The nanobody covered a face of a bacterial polymerase beta nucleotidyltransferase domain-containing protein where hydrophobic side chains from helices and strands lay among charged residues. It reached this surface mainly through CDR3, with help from CDR1. None of these binders was made or assayed, so all structures and outcomes are computed. Residues are numbered sequentially along each chain, not by an antibody scheme.

Target: MEKNLKVNDEYKILLEKELKRIVQNIKLNYNPNKIILFGSLADGKPSRESDIDLIVIKETKENPWKRIEKVDCFIDHSIPVELLVYTPEEIEERIRMNDFFVKEILEKGKVLYER

Starting nanobody, the first incumbent: EVQLVESGGGLVQAGDSLRLSCTASGRTFGNYDFAWFRQAPGKEREFVSVIHWLKGTTDYADSVRGRFSISADSAKNTVYLQMNSLKPEDTAVYYCAVRIGASPRYWGIPIFYYHWGQGTQVTVSS

The predicted pose of the binder on its target:
């Protein structure tokens, strides 16, 4: 237990360093409306299995696959990253549908960038 | 653009087997998860099975574990779902979907799948 907690602290530092780099790259190259961190890193409880979990909100007419491919190009995959890319309207629609996952991200997620 | 085309659906009797195919076109595949979801009338879309294209790791919904098997053929850019011991409860439209992902945590969550096929109908009669 003590050994696992120390390893998680070291990994948390690495995750946070990579997160800052990723957010900056997305901000500068994609110019989104908002970036929200969710998952275990946002909760402050990362483990060795933790990913960087991001939702990027961007006003765009591109189909969802193209958005994901474009943002994925700005990510250095030295750390696992889970990525969602949606428009503000799509997020509002999910809220109206009572999508629990989206609502939880918005309620408990950490906003890393907002225009 | 990636296109996904499902095939292999049909009408069968309980206890029969079917093999669904999902052929992808337009790109060379890399670090992707391919999944099967299904939707019965009046119900929400539910996870069935997933395979990580490069790693070959798989997972299954409890309702199909032991009966269904997912596999991939990289030479044909095709993912298969072998469905054995079919039950009337398996009746649904089956969808192939794809995501870029790193974590099995989100394998069963549809919002993480950004491209979907048009679906293929599977009907299992008693």

The first step, Tyr32Gln/Tyr106Met, gave much lower predicted affinity. Tyr32 in CDR1 had rested on the target's Trp65, while Tyr106 in CDR3 had lain against Phe38, Asp53, Glu82 and Phe101 and hydrogen-bonded to Asp53. Methionine offers neither ring nor hydroxyl, a plausible cost, but the variant could not be placed reliably.

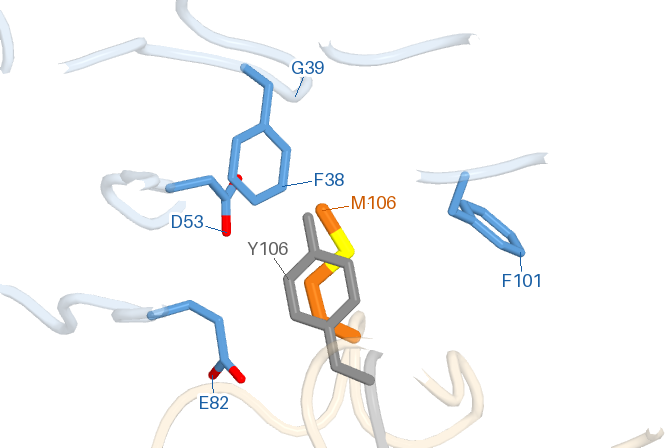
Tyr106Met beside Phe38, Asp53, Glu82 and Phe101, with the old side chain gray, the new one orange and target residues blue. Only one of the repeated predictions is pictured each time, with dashes for its possible hydrogen bonds; some don't hold up in repeat predictions, and the text doesn't count them.

Tyr106Ser/Tyr114Phe was a poorer predicted binder, also without a dependable pose. The binder's Tyr114 had covered the target's Pro64, Trp65, Ile68, Leu84, Val85 and Tyr86, hydrogen-bonding to the Val85 backbone. Phenylalanine lacks the hydroxyl for that bond, and serine at 106 lacks the ring, so either loss could have mattered.

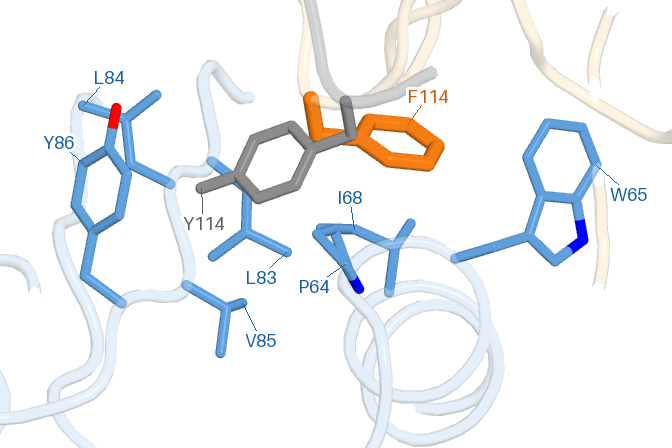
Tyr114Phe with the target's Pro64, Trp65, Ile68 and Leu83 through Tyr86.

For Arg105Ser/Phe112Met/Tyr114Glu, the predicted effect was strongly negative. Arg105 had formed a salt bridge with the target's Asp53, and Phe112 had sat against Phe38, Leu84 and Phe101. No trustworthy complex emerged, perhaps because the mutations removed a charge pair and two rings while putting an acid on a hydrophobic patch.

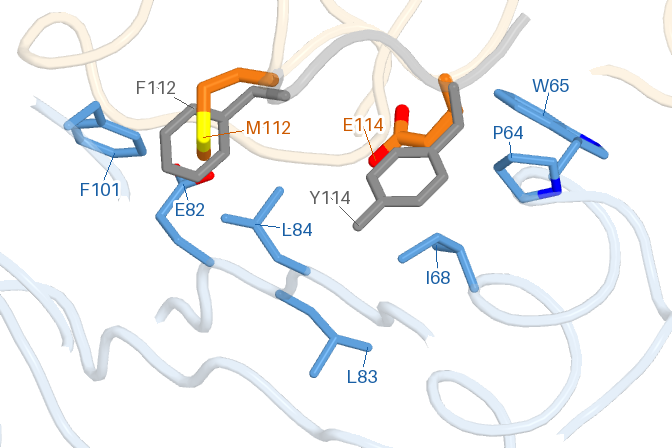
Tyr114Glu and Phe112Met near the target's Trp65, Ile68, Leu84 and Phe101.

Ser103Leu/Phe112Arg lowered predicted affinity sharply and left the binding mode uncertain. Ser103 had touched the target's Glu82 and hydrogen-bonded to it through the backbone. Leucine may have crowded that polar spot, and arginine probably suited the greasy surroundings of Phe112 badly.

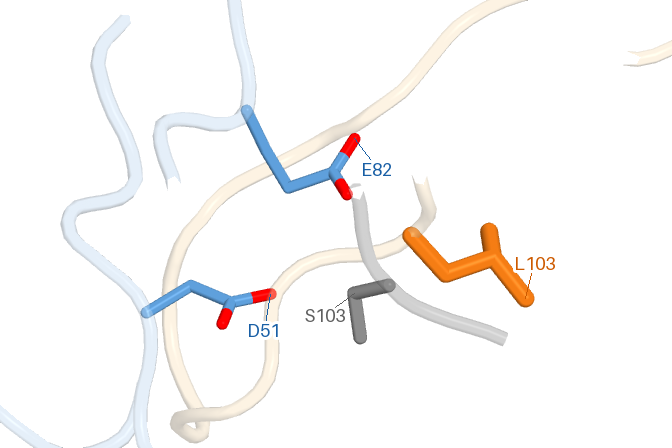
Ser103Leu near the target's Asp51 and Glu82, with the variant overlaid on the earlier pose.

With Gly101Tyr/Pro110Glu, predicted affinity was higher, and this design became the incumbent. Pro110 had made no lasting contact, whereas Glu110 formed a salt bridge with the target's helical Arg94. Gly101 had grazed Glu82, and its replacement found no stable partner, so the new charge pair is the likelier explanation, though it was not isolated. Nearby, the binder's Ser103 gained a hydrogen bond to Glu82, Ala102 lost its backbone bond there, and Ile111 left Arg94.

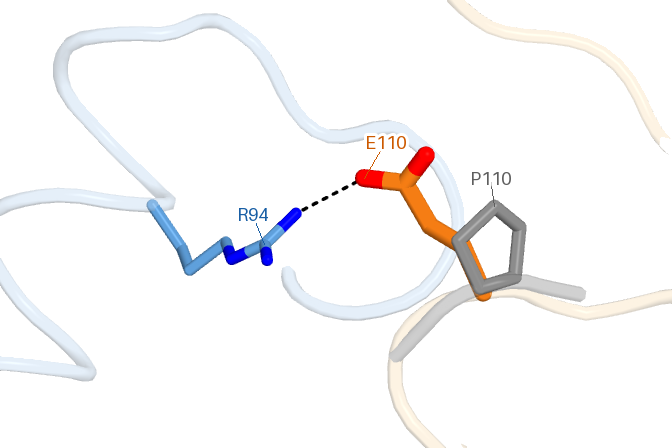
Pro110Glu and the target's Arg94.

Ile100Leu/Tyr101Gly/Tyr114Trp came out a poorer predicted binder than the new incumbent. Leu100 kept the target's Ile68 but lost Asp72, and position 101 stayed unengaged. Tyr114, in this incumbent, hydrogen-bonded to the Leu83 backbone. Trp114 lost that bond along with Pro64 and Leu84, keeping only Trp65 and Ile68, which suggests the larger ring sat less snugly.

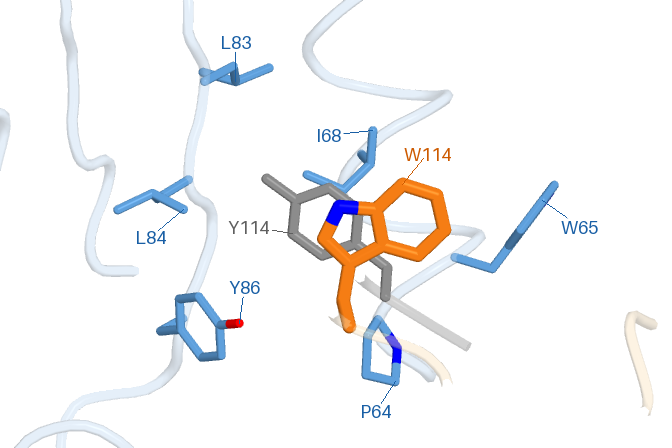
Tyr114Trp among the target's Pro64, Trp65, Ile68, Leu83 and Leu84.

Predicted affinity was far lower for Tyr106Trp/Phe112Gln, whose position on the target was unresolved. Both original rings had touched the target's Phe38, Glu82 and Phe101. Enlarging one and making the other a polar amide may have disrupted this shared aromatic cluster.

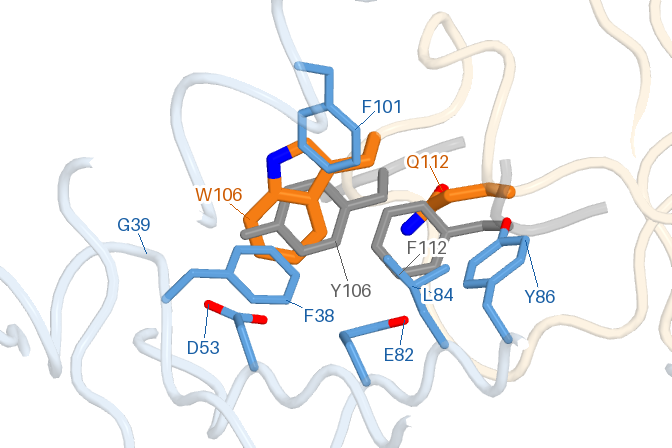
Tyr106Trp and Phe112Gln around the target's Phe38, Asp53, Glu82, Leu84 and Phe101.

Tyr32Met/Tyr114Lys had a strongly negative predicted effect. Both tyrosines had leaned on the target's Trp65, and flexible chains, one of them charged, were presumably poor substitutes. The model offered no reliable complex in which to check.

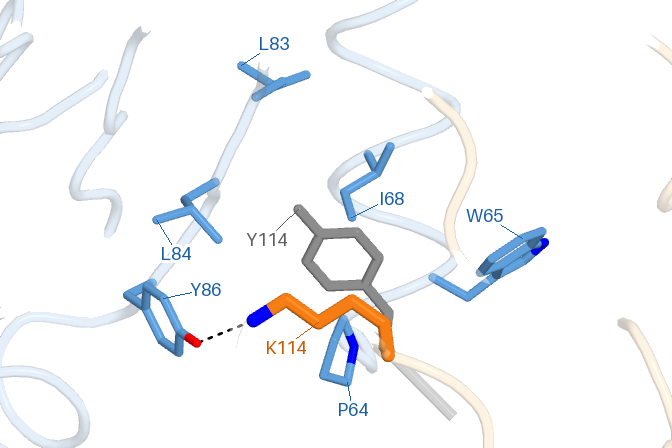
Tyr114Lys beside the target's Pro64, Trp65, Ile68 and Leu84.

Tyr32Leu/Ile100Leu/Tyr114Trp left predicted affinity essentially unchanged, and the incumbent stayed. Leu32 only brushed the target's Trp65, while Leu100 retained Ile68 and Asp72. Trp114 held Pro64, Trp65 and Ile68 but lost Leu84 and the Leu83 bond. New contacts from the binder's Phe29 to Ile68 and Glu69 may have compensated.

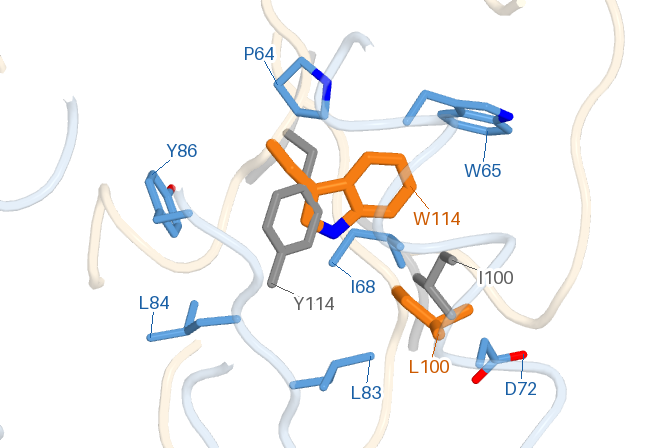
Tyr114Trp and Ile100Leu with the target's Pro64, Trp65, Ile68 and Asp72.

Asn31Arg/Phe112Ile/Tyr114Trp was a much poorer predicted binder. Asn31 in CDR1 had made no persistent contact, and without a credible pose the arginine's role was unreadable. Changing both rings that flanked the target's Leu84 seems the more likely cause.

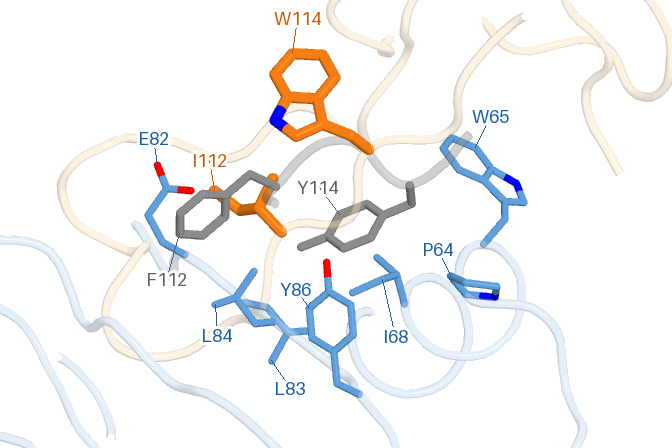
Phe112Ile and Tyr114Trp near the target's Trp65, Ile68, Glu82 and Leu84, superposed on the earlier pose.

The predicted effect of Asn31Arg/Ile100Leu/Tyr101Gly was positive, making it the incumbent. Where asparagine had been idle, Arg31 formed a salt bridge with the target's Asp72 and lay against His77, hydrogen-bonding to it. Leu100 added Trp65 to Ile68 and Asp72. With glycine restored at 101, the binder's Ala102 gained Pro80 and Val81 and recovered its backbone bond to Glu82, although Arg105 lost its bridge to Asp53. The same mutations at 100 and 101 had fared worse alongside Tyr114Trp, which points to the arginine, the retained Tyr114, or both.

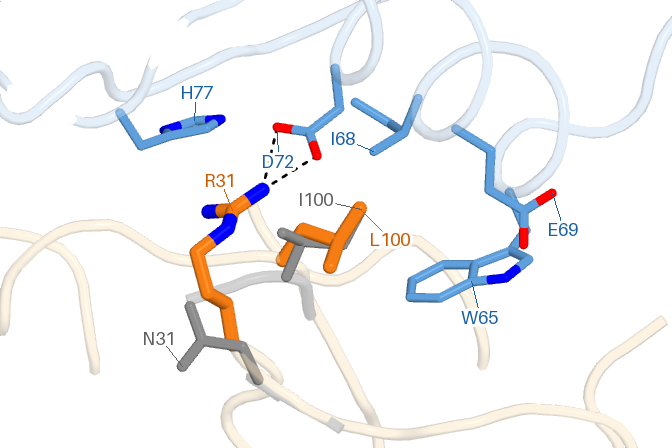
Ile100Leu and Asn31Arg with the target's Trp65, Ile68, Asp72 and His77.

Arg27Asn/Ile109Met raised predicted affinity and was carried forward. Arg27 in CDR1 had by then only skimmed the target's Glu69, and asparagine made no lasting contact. Met109 touched Phe101, as isoleucine had. Elsewhere, the binder's Arg105 regained Asp53 and Tyr106 lost Phe38. The flexible methionine may have let CDR3 settle, but the contacts do not clearly explain the gain.

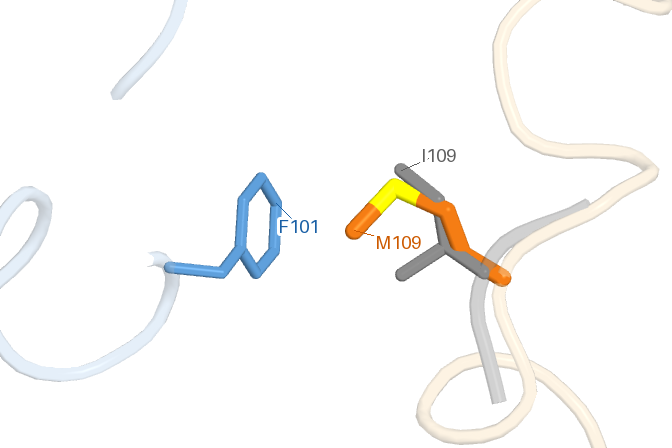
Ile109Met beside the target's Phe101.

Arg31Asn/Tyr32Phe/Leu100Ile gave far lower predicted affinity. Phe32 still met the target's Trp65, and Ile100 kept all of leucine's partners. Asn31, however, lost both Asp72 and His77, and the binder's Ala102 slipped off Val81. The missing arginine interactions are the most evident explanation, though the mutations were not separated.

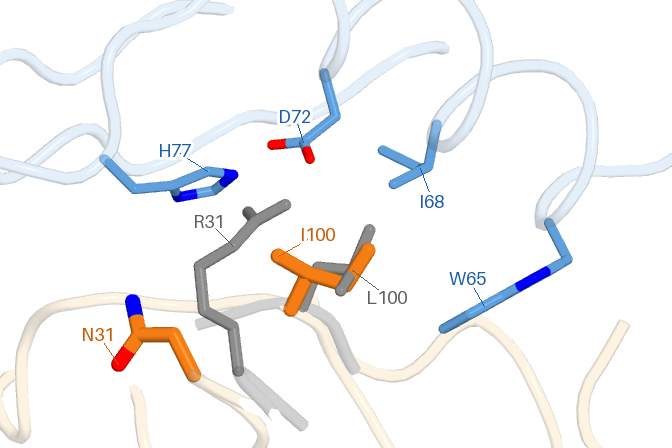
Leu100Ile and Arg31Asn with the target's Trp65, Ile68, Asp72 and His77.

The step to Phe112Ile/Tyr114Trp produced a much poorer predicted binder with no convincing placement. Branched isoleucine probably could not cover the target's Phe38, Leu84 and Phe101 as the flat ring had, and tryptophan lacks the hydroxyl that could bond to the Leu83 backbone.

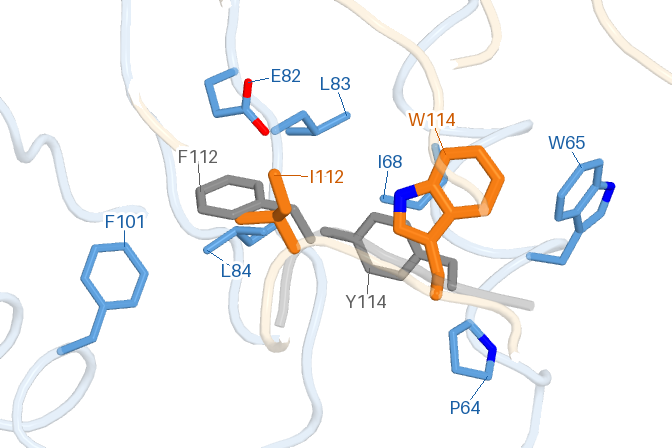
Tyr114Trp and Phe112Ile near the target's Trp65, Ile68, Leu83, Leu84 and Phe101.

For Met109Thr/Tyr114Trp, predicted affinity dropped steeply. Thr109 still reached the target's Phe101, but Trp114 kept only Trp65 and Ile68, giving up Pro64, Leu84, Tyr86 and the Leu83 bond. The binder's Leu100 also lost Trp65, and Arg105 lost Asp53, suggesting a loosening along CDR3.

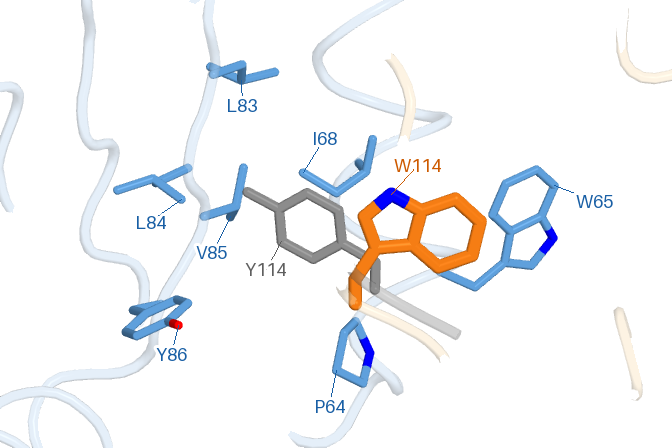
Tyr114Trp with the target's Pro64, Trp65, Ile68, Leu84 and Tyr86.

Asn27Arg/Tyr113Trp/Tyr114Trp had a large negative predicted effect. Arg27 formed a salt bridge with the target's Glu69, and position 113 stayed out of contact. Trp114 covered all of the tyrosine's patch plus Val85, but lacked the Leu83 bond, and the binder's Val98 lost Trp65. The missing bond may have contributed, although its loss had been tolerated once, so the contacts explain this result only partly.

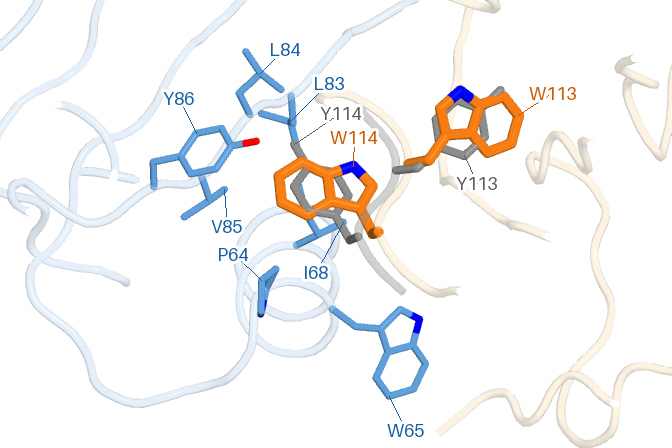
Tyr114Trp and Tyr113Trp near the target's Pro64, Trp65, Ile68 and Leu83 through Tyr86.

The best design overall carried Arg27Asn/Asn31Arg/Ile100Leu/Ile109Met/Pro110Glu. Its predicted affinity was far higher than the starting nanobody's, and its interface was modelled with confidence.

Final nanobody: EVQLVESGGGLVQAGDSLRLSCTASGNTFGRYDFAWFRQAPGKEREFVSVIHWLKGTTDYADSVRGRFSISADSAKNTVYLQMNSLKPEDTAVYYCAVRLGASPRYWGMEIFYYHWGQGTQVTVSS

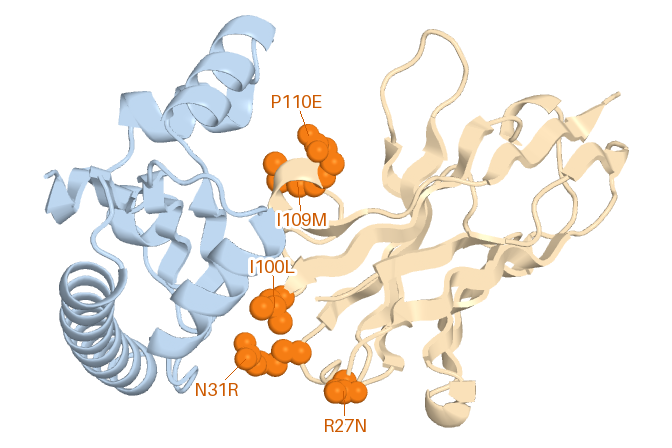
The final complex, with the target pale blue, the binder pale orange and side chains differing from the start as orange spheres.

Against this target, the predictions favored keeping an aromatic core in CDR3: Tyr106 at the target's Asp53 and Phe101, Phe112 against Phe38, Leu84 and Phe101, and Tyr114 beside Pro64, Trp65 and Ile68, bonded to the strand backbone. Around it they favored hydrophobic side chains, with Tyr32 and Leu100 on Trp65, Met109 on Phe101, and Ile111 on Leu84 and Tyr86. At the rim they favored complementary charges: Arg31 for Asp72 and His77, Glu110 for Arg94, and the retained Arg99 and Arg105 for Glu82 and Asp53, with small residues at 101 to 103 beside Glu82.

The changes to avoid were replacements of Tyr106, Phe112 or Tyr114, whether by charged, smaller or bulkier side chains. No variant carrying one improved predicted affinity, though every step combined mutations, so each position's share remains an inference.